# Mutations in a nanobody designed against a class I methyltransferase

The target is a class I SAM-dependent methyltransferase from Streptosporangiaceae, possibly a single domain of it.

Target sequence: MSGLVIELGCGPGHHLAHLVEAHGITGVGVDIVTGQIERARTLYGYLPGITFVTSDATEFLREHREAYAVCYSVFGAVGLTPPDLLLSAISAALRPSGLLAFSVPHPSRRHRDNTLLLPSGDKVPIQRWEPAIPDWMTLLAASDLEVDEVRHLTGPDLADGPTTLLIVAHKP

Starting nanobody, numbered sequentially like the target: QVQLVESGGGLVRTGGSLRLSCAASGSISSILEVKWYRQAPGLQREWIATIERYDGHYYASSVEGRFTGSRENEETVYLYLNNLEPEDTAVYYCEVFSYTDARFYWGQGTQVTVSS

A model of the two together, with the target as the first chain:
Amino acid sequence: MSGLVIELGCGPGHHLAHLVEAHGITGVGVDIVTGQIERARTLYGYLPGITFVTSDATEFLREHREAYAVCYSVFGAVGLTPPDLLLSAISAALRPSGLLAFSVPHPSRRHRDNTLLLPSGDKVPIQRWEPAIPDWMTLLAASDLEVDEVRHLTGPDLADGPTTLLIVAHKP
Amino acid sequence: QVQLVESGGGLVRTGGSLRLSCAASGSISSILEVKWYRQAPGLQREWIATIERYDGHYYASSVEGRFTGSRENEETVYLYLNNLEPEDTAVYYCEVFSYTDARFYWGQGTQVTVSS
């Protein structure tokens, strides 16, 4: 698939860089944490067709109508940003037939840790938005995104049940 | 419509200097970085510098201390090549991501030739 890919909450850029190197795609990585973008640029900025931007994901997407073929988030901005605002911005920024794929901690998971470990070693609390799966379906539909797949992934300990929710959707 | 043009290449002696430019046609107020690459005959393209609008400049170890980037204005970025060596002989390219268009652009390249 040709077209621009965006990762929302790209951290140090490992996932996006892999896609650029392995598949020859062009991509934008966005993260609100300046230190993560600085690390991503150091590690992967040399790759042609990749750029990393410090920004709020919703605000960044609002600048670009129908620009992206694929938008994805791996434990990234989806789930850490108010989902109604972010999903609306994603839908507007996707081209027709564009894809959204995201993974978040499973809302039914047994172990919850709403902290972020800073490079200093300190833990700080974070706000997560964890709608139940029917609420995700309602939110996606309200943003004109049609769900193609919902996966419930388990971790190494099957007795804990699912730990990751993966959703794939497209813009009609 | 946006086009990138590299210029400023040429033939210089070892130890010489050149100033390359990467210029956009039209106004591109949303360019936040310009990346420079070079490709010598028979070799893979090599990243050499990234010149960011508000952040720092980054250089490959092979050119650090000898090459310096600067912004002229919102449409033009320079790369100053100092203390040139024959190993710097290559076609030099710039790449930008335009936030206005949400697209990557490449120039056609400018030849730098360093004679002994």

All structures and effects described here come from comparing computed models, and none has been measured.

1. Predicted affinity after E95A and F97V, both in CDR3: greatly reduced. In the starting design, Glu95 packs against target Pro48 and hydrogen-bonds to the Gly49 backbone, while Phe97 rests on the target's strand residues Leu4, Val28 and Thr51. The variant has no reliable binding pose, perhaps because the shorter side chains cannot reach these partners.

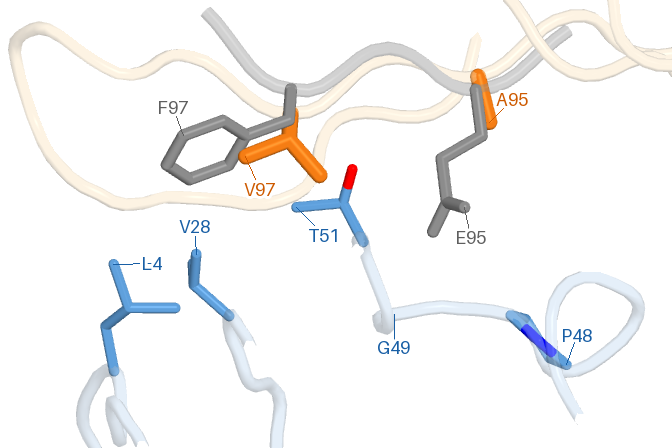
E95A and F97V, overlaid on the baseline pose near target Leu4, Val28, Pro48, Gly49 and Thr51, with old side chains gray, new ones orange and target residues blue. In every panel, a dashed line is a polar contact in that particular model; the text follows the consensus of the predictions, so the two can differ.

2. This variant carries S29A in CDR1 and T100K in CDR3. Predicted call: enhances binding. Neither position holds a steady contact before or after, and framework Tyr37 and Arg45 lose their packing against target Tyr46 and Pro48, respectively. The contacts do not explain the gain. Both mutations enter the baseline.

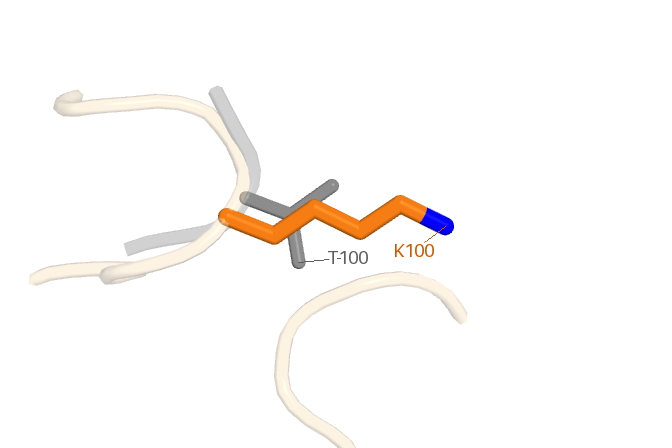
T100K, with no target residue near enough to be drawn.

3. Y99N with A102G, in CDR3, renders the binder less potent in predicted binding. Asn99 keeps the backbone hydrogen bond to target His64 and adds hydrogen bonds to Glu63 and His64, but gives up the tyrosine's packing on Phe60. Gly102 loses the alanine's contact with His64 and only grazes target Leu4. The new bonds apparently fail to repay the lost packing, and the baseline stands.

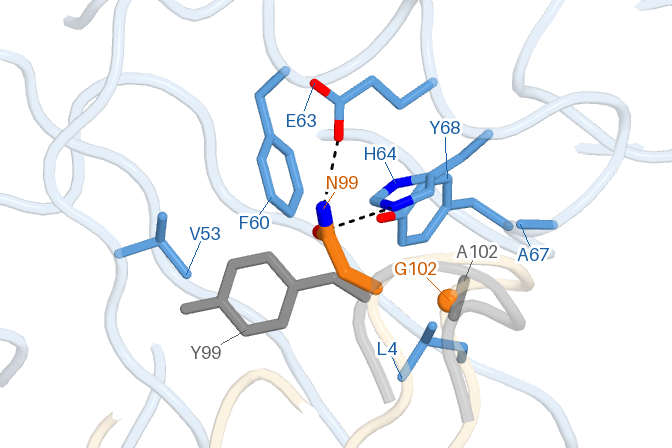
Y99N and A102G near target Leu4, Phe60, Glu63 and His64.

4. Predicted affinity after T50R and E52D, in CDR2: improved. Thr50 only brushes target Gly45, whereas Arg50 packs against it and the helix residue Arg41, at the price of bringing two positive charges together. Asp52 loses the glutamate's packing and salt bridge with Arg41, and binder Asp55 loses its bridge too. Added packing may help, but the contacts explain this result poorly. The pair is carried forward.

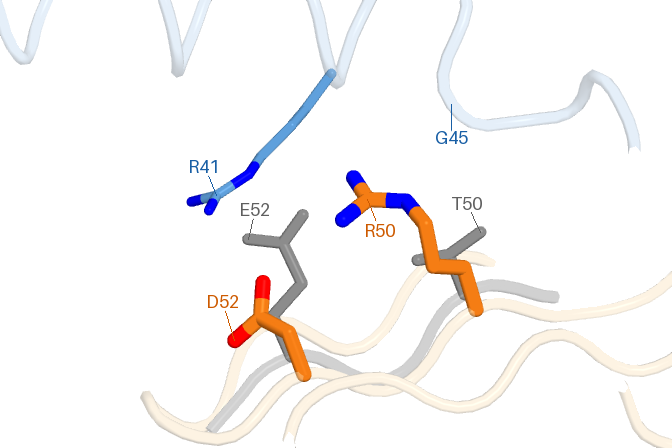
T50R and E52D beside target Arg41 and Gly45.

5. Next come R50L and Y54K in CDR2, with Y99R in CDR3. Predicted call: enhances binding. Leu50 still packs on target Gly45 but removes the positive charge beside Arg41, which now forms salt bridges with binder Glu33 and Asp52 and packs against binder Tyr58. Arg99 gives up the tyrosine's contact with target Val53, keeps those with Phe60 and His64, and adds packing and a salt bridge with Glu63. Position 54 has no steady contact either way. Better charge matching at two sites is a plausible cause, and all three mutations join the baseline.

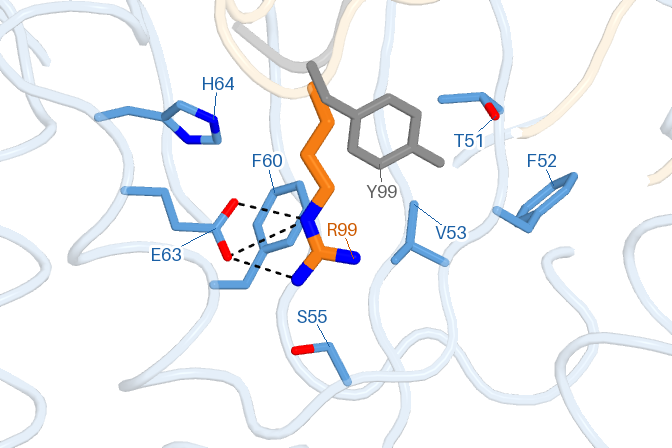
Y99R near target Val53, Phe60, Glu63 and His64.

6. L50T with R99E renders the binder less potent in predicted binding. Thr50 scarcely reaches target Gly45, and binder Glu33 loses its bridge to Arg41. Glu99 retains only the backbone bond to target His64, without the Phe60 packing or the Glu63 salt bridge. An acid probably suits this acidic neighbor poorly, though either mutation could contribute. Neither is kept.

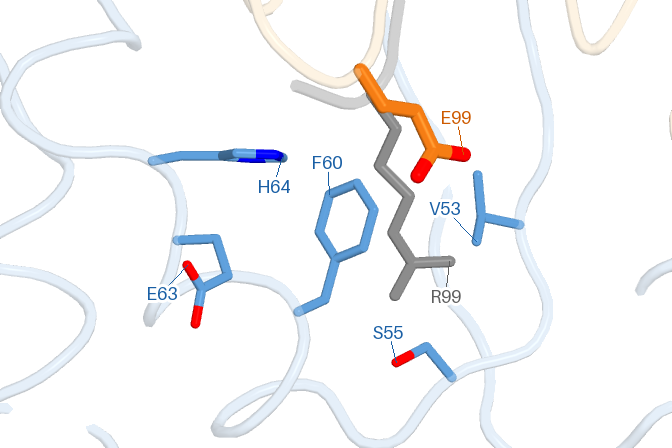
R99E near target Phe60, Glu63 and His64.

7. Predicted affinity after R53E and G56K, in CDR2: improved. Two positions without steady contacts now form salt bridges to one target helix, Glu53 with Arg41 and Lys56 with Glu38. Binder Asp52 also gains packing against Arg41. The loop appears to complement both of these charges, and the variant becomes the baseline.

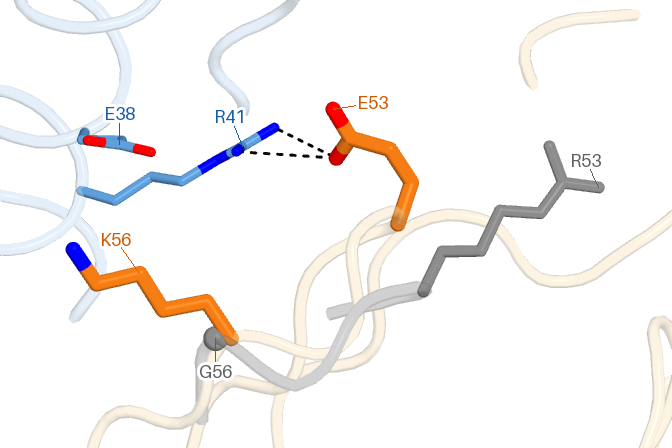
R53E and G56K with target Glu38 and Arg41.

8. This variant combines L50F and K56L in CDR2 with F104W in CDR3. Predicted call: greatly reduces binding. Phe50 packs on target Arg41 and Gly45 as the leucine does, while uncharged Leu56 forfeits the Glu38 bridge. Trp104 keeps the phenylalanine's contacts and adds a hydrogen bond to target Thr51. However, binder Glu33 loses its Arg41 bridge, Tyr37 its bond to the Leu47 backbone, and Phe97 its Leu4 contact. The larger side chains may displace their neighbors. The baseline stays.

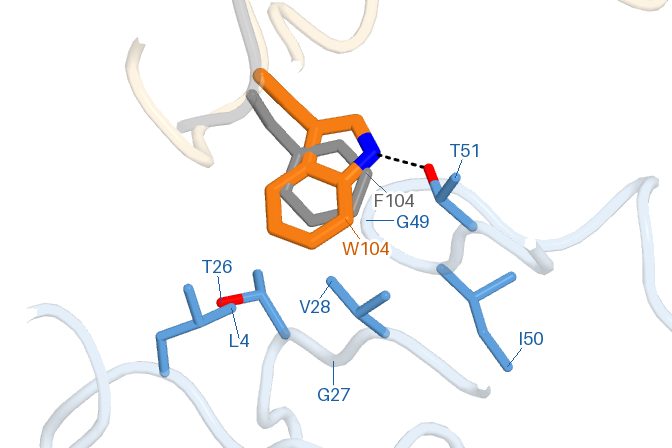
F104W among target Leu4, Thr26, Gly27, Gly49, Ile50 and Thr51.

9. F97P with F104D renders the binder far less potent in predicted binding. Phe104 covers target Leu4, Thr26, Gly27, Gly49, Ile50 and Thr51, whereas Asp104 makes just one hydrogen bond, to the Gly49 backbone. Pro97 packs only on Thr51. Binder Arg99 also shifts away from target Phe60, gaining contacts with Val53 and Tyr68 but approaching the like-charged Arg41. The strand surface seems to need broad nonpolar cover, and the pair is dropped.

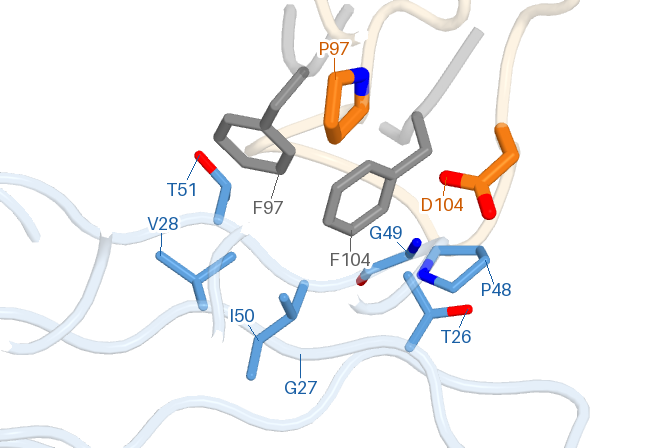
F97P and F104D near target Thr26, Val28, Gly49 and Thr51.

10. Predicted affinity after D52T and Y58F in CDR2, with R99E: greatly reduced. Thr52 still packs on target Arg41 but cannot form the salt bridge, and Phe58 preserves the tyrosine's packing on Arg41 and Thr42. Glu99 again loses target Phe60 and Glu63. The two broken charge pairs are the likeliest cause, and the baseline is retained.

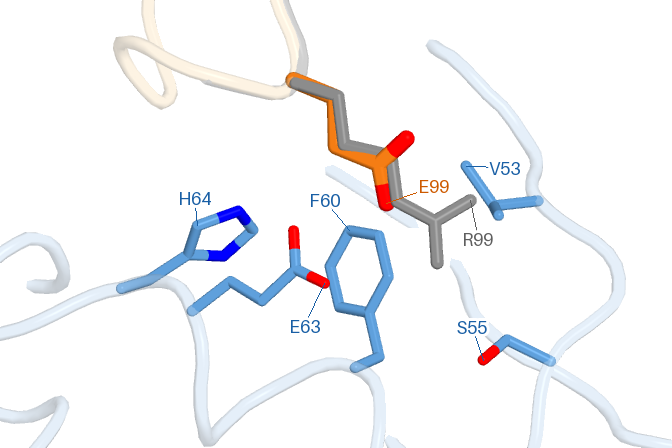
R99E beside target Val53, Phe60, Glu63 and His64.

11. Here the mutations are F97L and R99N. Predicted call: greatly reduces binding. Leu97 holds target Val28 and Thr51 but misses Leu4, and Asn99 keeps only the backbone bond to target His64. That bond needs no particular side chain, whereas reaching Phe60 seems to require a large one. Neither mutation is adopted.

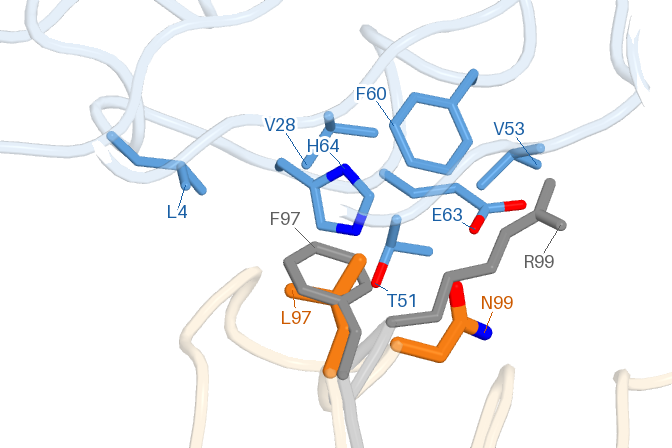
F97L and R99N near target Leu4, Val28, Thr51, Phe60, Glu63 and His64.

12. Y58W with F104A renders the binder far less potent in predicted binding. Trp58 extends its packing to target Glu38 and hydrogen-bonds to Thr42. Ala104, however, holds none of the phenylalanine's contacts, and binder Glu33 loses its hydrogen bond to target Thr51. The missing ring probably dominates, leaving the value of Trp58 alone unknown. The variant is set aside.

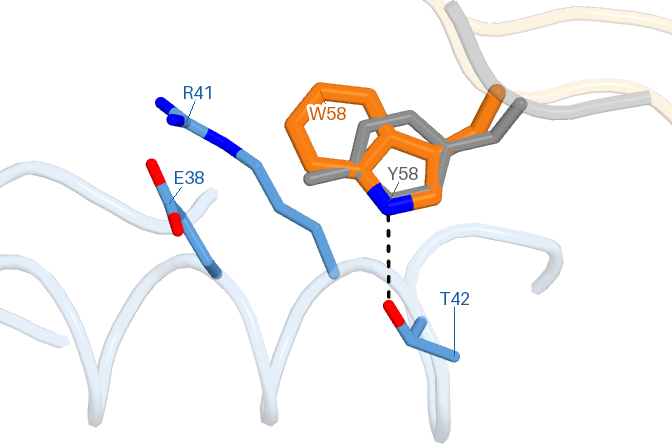
Y58W against target Glu38, Arg41 and Thr42.

13. Predicted affinity after F97D and R99K: greatly reduced. No dependable pose emerges, so the new contacts cannot be read. Lysine conserves the charge that pairs with target Glu63, while aspartate replaces a ring lying on target Leu4 and Val28 with a charge. F97D is therefore the likelier cause, although it is not isolated. The baseline stands.

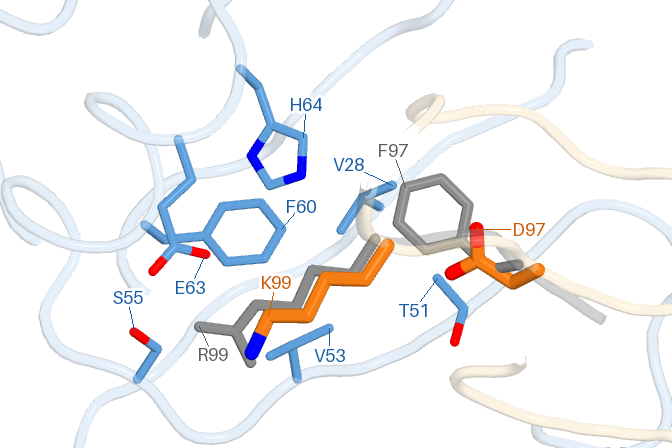
F97D and R99K near target Val28, Thr51, Phe60 and Glu63.

14. This variant introduces L50D and Y58E. Predicted call: greatly reduces binding. Both original residues pack on target Arg41, with Leu50 also meeting Gly45 and Tyr58 meeting Thr42. With acids in their place, the model finds no trustworthy pose. Lost packing and crowding among the binder's negative charges may outweigh any attraction to Arg41. Both mutations are discarded.

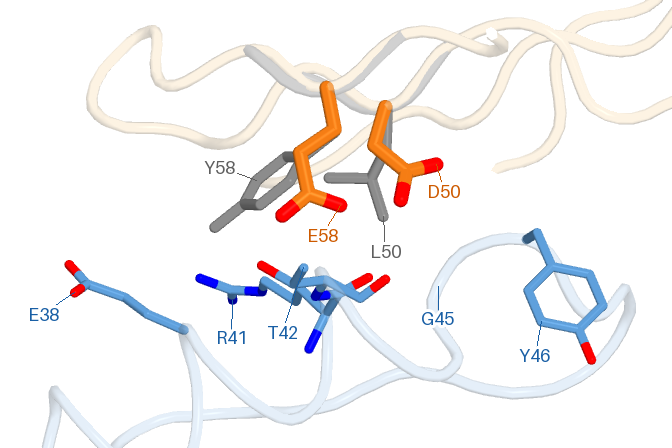
L50D and Y58E, overlaid on the baseline pose near target Glu38, Arg41, Thr42 and Gly45.

15. K56R with E95I renders the binder far less potent in predicted binding. Arg56 keeps the bridge to target Glu38 and adds packing, but brings its charge close to Arg41. Ile95 packs on target Pro48 and cannot make the glutamate's hydrogen bond to the Gly49 backbone. Repulsion, the missing bond or both may be responsible, and the pair is not kept.

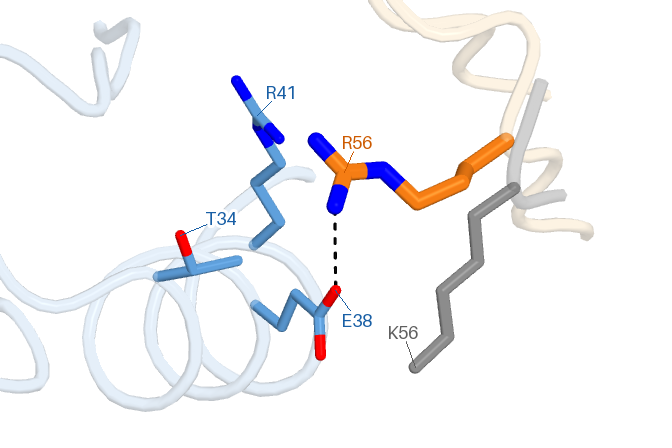
K56R near target Thr34, Glu38 and Arg41.

The best design is variant 7, which carries S29A, T50L, E52D, R53E, Y54K, G56K, Y99R and T100K. It is predicted to bind far better than the start, with a confidently modelled interface.

Final sequence: QVQLVESGGGLVRTGGSLRLSCAASGSIASILEVKWYRQAPGLQREWIALIDEKDKHYYASSVEGRFTGSRENEETVYLYLNNLEPEDTAVYYCEVFSRKDARFYWGQGTQVTVSS

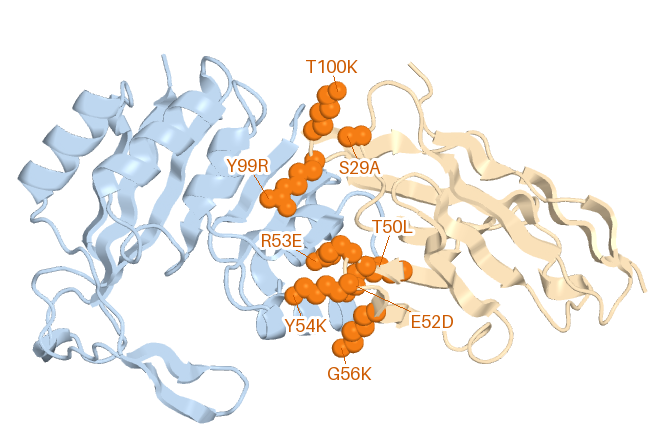
The final complex, with the target pale blue, the binder pale orange and side chains that differ from the start as orange spheres.

Because the mutations come in groups, the preferences of single positions are inferences. On the target's strands, the predictions favor phenylalanine at binder positions 97 and 104. Every variant that replaces either fares far worse. Along the target loop from Gly45 to Gly49, the models retain backbone hydrogen bonds from binder Lys35, Tyr37 and Glu95, with packing from Tyr37, Trp47 and Trp106.

On the helices, the predictions favor matched charges supported by packing. Binder Glu33, Asp52 and Glu53 pair with target Arg41, and binder Lys56 pairs with Glu38, while Leu50 and Tyr58 supply uncharged contact surface. At binder position 99, arginine both reaches target Phe60 and pairs with Glu63. The predictions argue against small or charged residues at 97 and 104, asparagine or glutamate at 99, acids at 50 and 58 together, and giving up the Glu95 hydrogen bond.